Nanobody Design Against a Bacterial Septum Formation Initiator Family Protein

Target, a bacterial septum formation initiator family protein: MTTPPFAPPTDAELAVVSAQLGREARGVVGIAARCVCGNPTVVATLPRLSDGSPFPTFYYLTHPAAAAAMSTLEADHVMPELALLLDDEDVAAAYLRAHQAYLADRAQFGDVPEIAGVSAGGMPTRVKCLHALAGHALAAGEGVNPIGDEALRRSRWSAERCECVEPGAALGR

Starting nanobody, numbered sequentially like the target: QVQLVESGGGLVQPGRSLRLSCAASGYTLEDFDVAWYRQAPGKQRELVASIFYFSSINYADSVKGRFTISRDNGKNTVYLQMNSLKPEDTAVYYCNVEDLDYWGQGTQVTVSS

The two are predicted to dock like this:
């Protein structure tokens, strides 16, 4: 896991990210999380893209197997179950801190008034997108985003068990 | 400078279909999560369907199996195909780029015999 500031992505890393997304990667400022094979799982992105659009999703999940795992949880109606965890005051407080940490991390790359106070995935009070919450949890490490951590746990997907199409491609080999 | 335009609403009989469109300018919708919401008279706005940037999809229970959300990146447009329409589907339908609080003007869907 890697947090700001980031080393710039290499050409090999950008090629892998673009293949993962099925389109050219835009605004990547760094690799925020990796598979055990070295391939990106999460990128950090500029909060204002080159076309001028605001972009609140700072930790952008790019790994297809991880994304599919989050999509399966959403299709299985897991999001309402995860939202109920916020009824626990300790979990709600941790989720608020995750929201604040997300904003602080993104702010290092620009002040974008259009997204001020908006983090990702429905934080700090709602569960709206497991892809976004998983991206934060992978980037920040276990113990930061309690809902993202639980989504990853329930998914059984893990960066420690490589499911990449081309393992190790980001290493330039 | 972002514009979202909904279209495709209308008056239809129960059991019929409509296809709603949400066309965007100023944004590449492919990069964002997009949702359809609806608001019936006297009700709160409710989520209908979401399509996420990985093309992951979520539906409200009341529409699952009847509605399909999709995206055409070449046209920068998100669709809501609404089949087997019921009177309780009557509402103004809005598209929204999630987390940016950008909303279209809405398109009226009325399901009535």
């Amino acid at each position: 896991m890697t947090t700001p500031p980031f080393a710039p992505p290499t050409d090999a890393e950008l090629a892998v990210v673009s293949a993962q997304l099925g389109r050219e990667a835009r605004g990547v400022v760094g690799i925020a999380a990796r598979c055990v094979c070295g391939n990106p799982t999460v990128v950090a992105t500029l909060p204002r893209l080159s076309d001028g659009s605001p972009f609140p999703t700072f930790y952008y999940l790019t790994h297809p197997a991880a994304a599919a795992a989050m999509s399966t949880l959403e299709a299985d109606h897991v999001m309402p179950e995860l939202a109920l965890l916020l009824d626990d005051e300790d979990v709600a407080a941790a989720y608020l801190r995750a929201h604040q940490a997300y904003l602080a991390d993104r702010a290092q790359f620009g002040d974008v008034p259009e997204i001020a106070g908006v983090s990702a995935g429905g934080m700090p009070t709602r569960v709206k997108c497991l892809h976004a919450l998983a991206g934060h949890a992978l980037a920040a490490g276990e113990g930061v985003n309690p809902i993202g951590d639980e989504a990853l746990r329930r998914s059984r997907w893990s960066a420690e068990r490589c499911e990449c199409v081309e393992p190790g491609a980001a290493l330039g080999r | 400078q972002v514009q979202l335009v909904e279209s495709g609403g209308g008056l239809v009989q129960p059991g019929r279909s409509l296809r709603l469109s949400c066309a965007a300018s100023g944004y590449t919708l492919e990069d964002f999560d997009v949702a359809w919401y609806r608001q019936a008279p006297g009700k709160q706005r409710e989520l209908v369907a979401s399509i996420f940037y990985f093309s992951s999809i979520n539906y409200a229970d009341s529409v699952k199996g009847r509605f399909t959300i999709s995206r055409d990146n070449g046209k920068n447009t998100v669709y809501l195909q609404m089949n087997s329409l019921k009177p309780e589907d009557t509402a103004v339908y809005y598209c929204n780029v999630e987390d940016l609080d950008y909303w279209g003007q809405g398109t009226q869907v009325t399901v009535s015999s």

All structures and binding outcomes here are computed predictions, and none has been measured in an assay.

1. In the starting binder, D31 forms salt bridges with target R23 and R26, N58 brushes target E74 and M79, and L100 rests on target P54 and P56. Is D31K+N58E+L100F positive, negative or null for predicted affinity? Result: Strongly negative, most likely. The mutant cannot be placed reliably. Lysine beside two arginines suggests repulsion, though the other replacements may contribute.

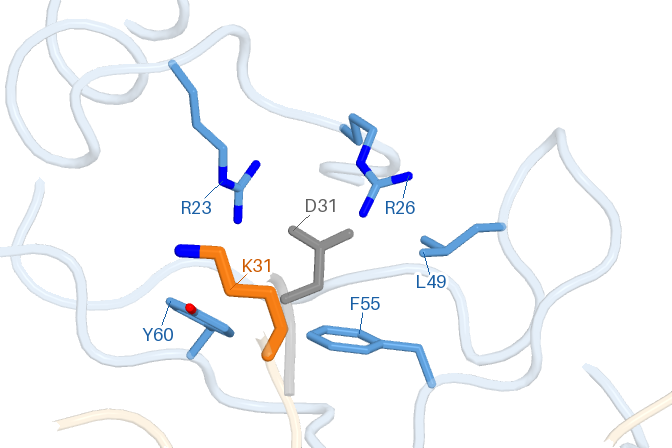
D31K near target R23, R26 and Y60, with the old side chain gray, the new one orange and target residues blue. Here and below, any dashes link polar atoms that lie close in one sampled model; a bond that most other predictions lack is treated as absent in the text.

2. Binder E30 pairs with target R23, D33 grazes target C129, and S56 hydrogen-bonds to target S71 and E74. What is the expected effect of E30T+D33Y+S56Y? Result: It is expected to diminish binding. No dependable pose emerges, but a lost charge pair and crowding by two tyrosines are plausible causes.

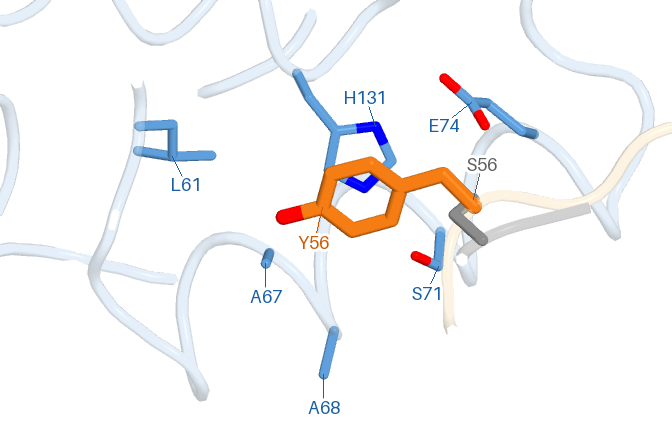
S56Y, overlaid on the earlier pose, near target S71, E74 and H131.

3. Binder F52 lies against target E74 and C129, and E98 forms a salt bridge with target K128. What does F52K+E98W do to predicted affinity? Result: It raises it, and this mutant becomes the current lead. K52 forms a salt bridge with target E74 and contacts C129 and H131, while W98 only skims target K128. Lysine probably suits the acidic neighbor better than phenylalanine, although neither replacement is tested alone.

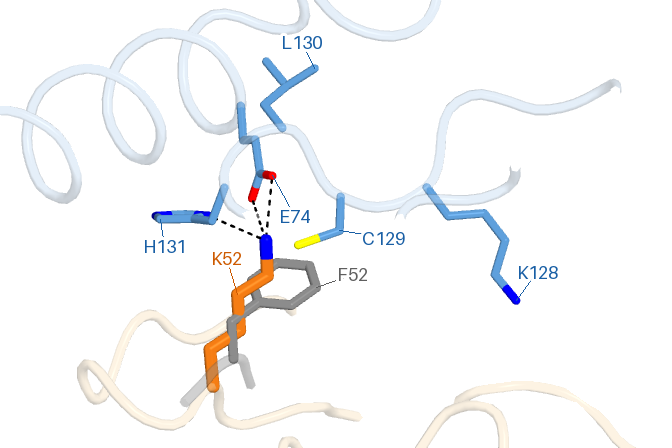
F52K near target E74, C129 and H131.

4. Binder Y53 contacts target L21 and Y60 and hydrogen-bonds to the L61 backbone, while binder D99 pairs with target K128. Would Y53D+D99S be a predicted gain or loss? Result: A large loss. The binding geometry is uncertain, but giving up both aromatic packing and a salt bridge could account for it.

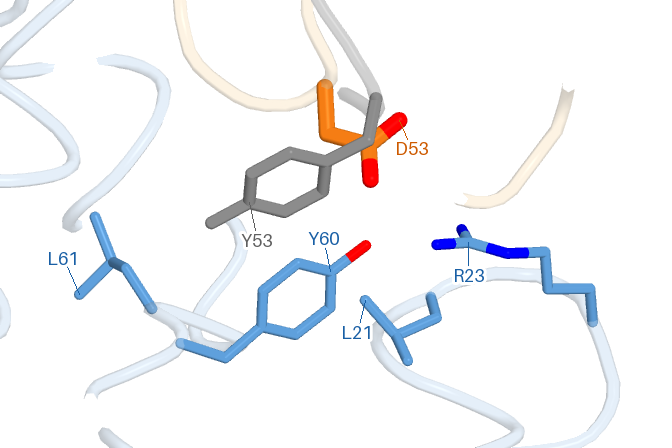
Y53D, overlaid on the earlier pose, near target L21, Y60 and L61.

5. Binder T28 hydrogen-bonds to target D51, D31 pairs with target R23 and R26, and Y53 lies against target L21 and Y60. Does T28N+D31E+Y53L strengthen or weaken the modelled complex? Result: It weakens it greatly, leaving no trustworthy pose. E31 keeps the charge, so its extra length, the missing tyrosine or N28 may be responsible.

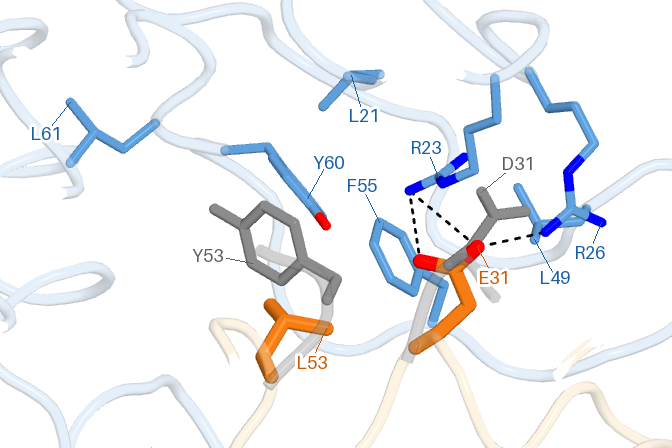
D31E and Y53L near target R23, R26 and Y60.

6. Binder D31 contacts target F55 as well as the two arginines, V34 makes no lasting contact, and F54 touches target A67. Is D31N+V34T+F54N positive, negative or null for predicted affinity? Result: Strongly positive, most likely, and all three replacements join K52 and W98 in the current lead. The pose shifts. Binder N31 hydrogen-bonds to target S53 and the P54 backbone, binder N54 meets target Y60, and T34 stays out of contact. Binder F32 leaves target F55 for P54, P56 and I115, while E30 releases target R23. A neutral amide may fit this target loop better than an acid, but the credit cannot be divided.

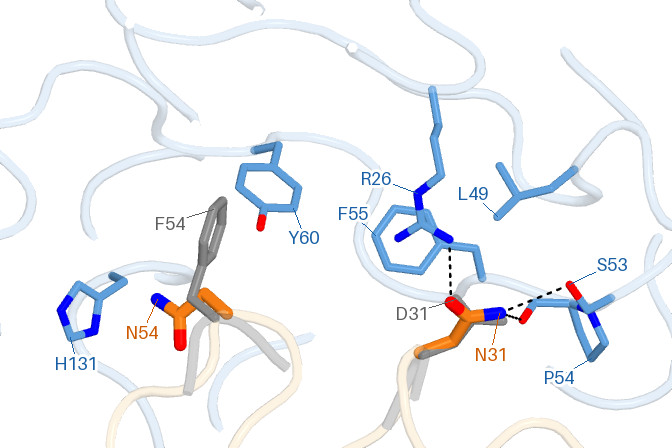
D31N and F54N near target S53, P54, F55 and Y60, with the old binder overlaid on the new pose.

7. Binder Y53 now nestles against target F55, T57, Y60 and A132, and L100 lightly touches target E114, I115 and V118. What is the expected effect of Y53L+L100F? Result: It is expected to diminish binding sharply. F100 settles against target I115 and V118, but L53 no longer packs against target T57 or A132. The pose shifts, and binder N31 and K52 lose their hydrogen bonds to the target backbone. The added packing apparently cannot offset these losses.

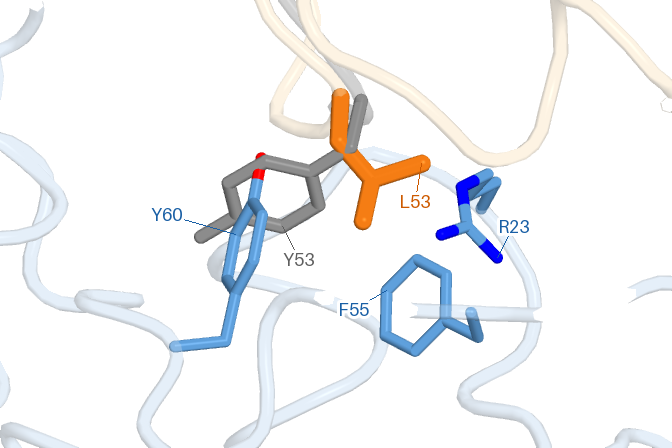
Y53L near target F55 and Y60, with the old binder overlaid on the new pose.

8. Binder N31 holds target S53, P54 and F55, K52 pairs with target E74, and N54 touches target Y60. What does N31D+K52R+N54D do to predicted affinity? Result: It lowers it greatly. The binder adopts a different pose, with D31 pairing with target K128, R52 against target V118, and D54 out of steady contact. The new acids may disfavor the previous arrangement, or arginine may fit poorly where lysine sat.

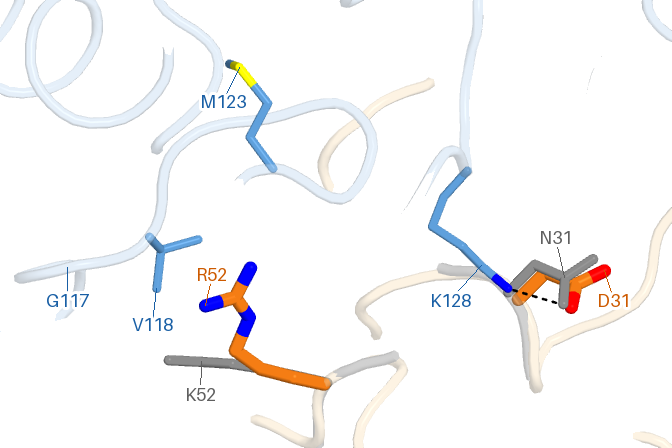
N31D and K52R near target V118 and K128, with the old binder overlaid on the new pose.

9. Binder E30 grazes target R26, N31 hydrogen-bonds to target S53 and P54, and Y53 contacts target F55, T57, Y60 and A132. Would E30L+N31D+Y53H be a predicted gain or loss? Result: A large loss, with no reliable placement. Aspartate lacks asparagine's side-chain hydrogen-bond donor and histidine offers a smaller ring, either of which could matter.

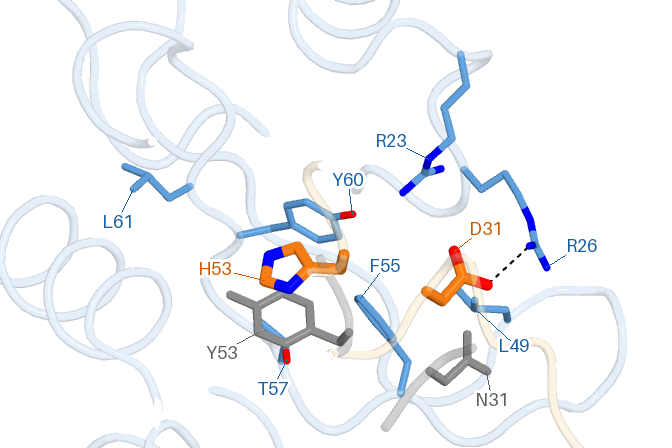
N31D and Y53H near target R26, F55, T57 and Y60.

10. Binder N58 hydrogen-bonds to target E74, and L100 sits loosely by target E114, I115 and V118. Does N58R+L100H strengthen or weaken the modelled complex? Result: It weakens it. R58 lies against target E74 and M79 without forming a salt bridge, and H100 hydrogen-bonds to the target E114 backbone. Binder N31 loses its bond to target S53, and binder Y53 loses target F55. These losses may outweigh the new contacts.

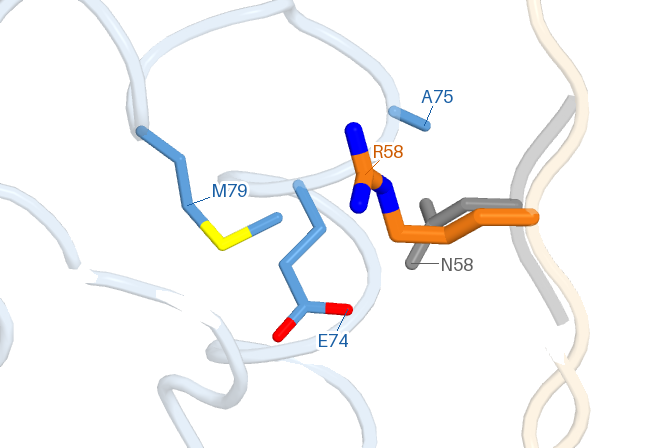
N58R near target E74, A75 and M79.

11. Binder E30 is in slight contact with target R26, and D99 rests on target V118. Is E30K+D99F positive, negative or null for predicted affinity? Result: Strongly negative, most likely. The pose is unresolved. Lysine might repel target R26, and phenylalanine might not fit beside V118.

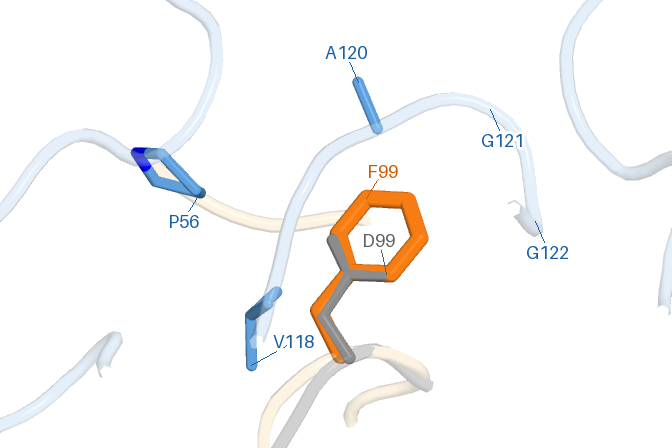
D99F, overlaid on the earlier pose, near target P56, V118 and G121.

12. Binder F32 covers target P54, P56 and I115, Y53 contacts target F55, T57, Y60 and A132, and D99 touches target V118. What is the expected effect of F32R+Y53W+D99G? Result: It is expected to diminish binding severely. No convincing pose appears. Arginine is probably a poor match for the nonpolar patch, and tryptophan may crowd the tyrosine's site.

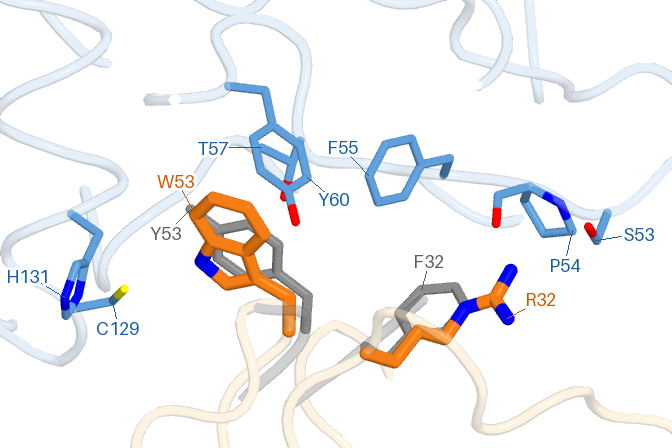
Y53W and F32R, overlaid on the earlier pose, near target P54, F55 and Y60.

13. Binder N31 engages target S53, P54 and F55, while S56 brushes target S71, E74 and H131. What does N31T+S56G do to predicted affinity? Result: It lowers it greatly. T31 keeps target P54 and F55 but drops S53, G56 makes no steady contact, and binder K52 loses its bond to the target K128 backbone. Glycine may loosen CDR2, but these modest contact changes do not fully explain so large a fall.

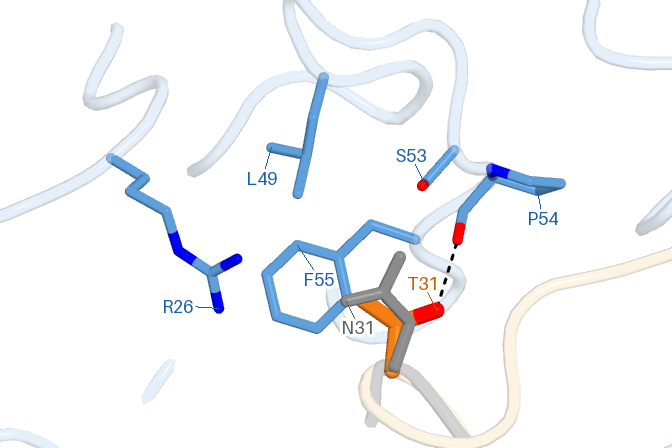
N31T near target S53, P54 and F55.

14. Binder Y53 reaches target F55, T57, Y60 and A132, and L100 skims target E114, I115 and V118. Would Y53F+L100I be a predicted gain or loss? Result: A loss. F53 keeps its neighbors except target A132, I100 remains loosely engaged, and binder N31 loses its bond to target S53. The tyrosine hydroxyl may help fill the site, though L100I could share the blame.

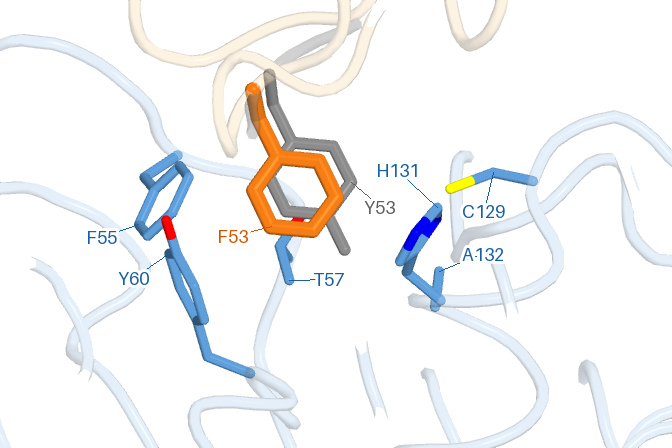
Y53F near target F55, T57, Y60 and A132.

15. Binder F32 lies on target P54, P56 and I115, Y53 sits by target F55 and Y60, and L100 grazes target V118 and its neighbors. Does F32W+Y53L+L100Y strengthen or weaken the modelled complex? Result: It weakens it greatly. The mutant cannot be positioned with confidence, perhaps because two residues grow bulkier while position 53 loses its ring.

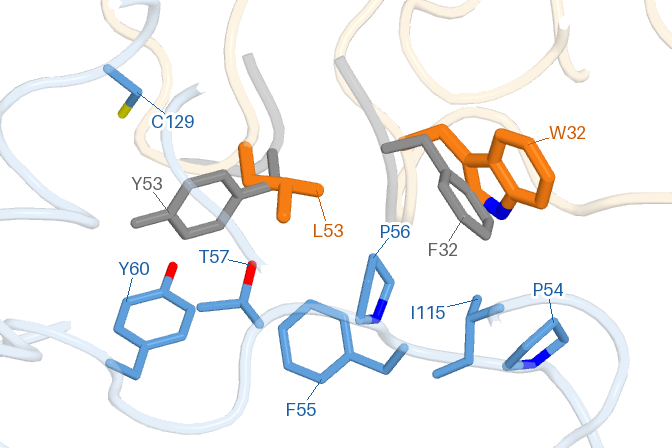
Y53L and F32W, overlaid on the earlier pose, near target P54, F55, Y60 and I115.

The best design overall is mutant 6, which carries D31N+V34T+F52K+F54N+E98W. It has a confidently modelled interface and is predicted to bind far better than the start.

Final sequence: QVQLVESGGGLVQPGRSLRLSCAASGYTLENFDTAWYRQAPGKQRELVASIKYNSSINYADSVKGRFTISRDNGKNTVYLQMNSLKPEDTAVYYCNVWDLDYWGQGTQVTVSS

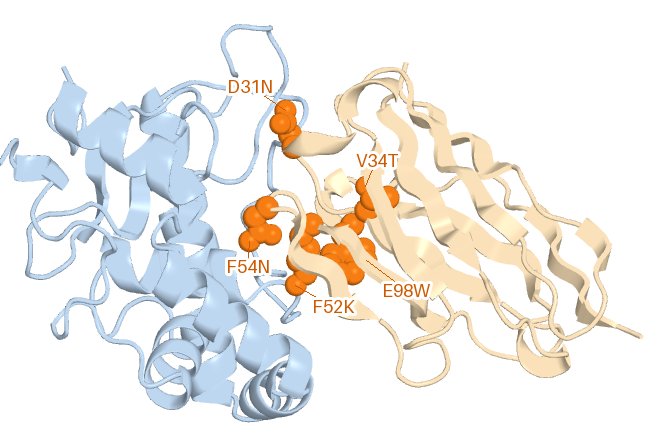
The final complex, with the target pale blue, the binder pale orange and side chains that differ from the start as orange spheres.

The predictions favor a binder that grips the target's S53 to T57 loop with a neutral amide at position 31, phenylalanine at 32 and tyrosine at 53, which also reaches target Y60 and A132. They favor lysine at binder 52 and asparagine at 58 facing target E74, with asparagine at 54 against target Y60. Binder W98 and D99 add contacts with target K128 and V118, and framework D61 hydrogen-bonds to target H77.

Mutants that replace binder Y53, put a charge at 31 in place of asparagine, alter F32 or swap L100 are all predicted to fare worse, so these changes are best avoided. Because every mutant combines replacements, these preferences remain inferences about individual positions.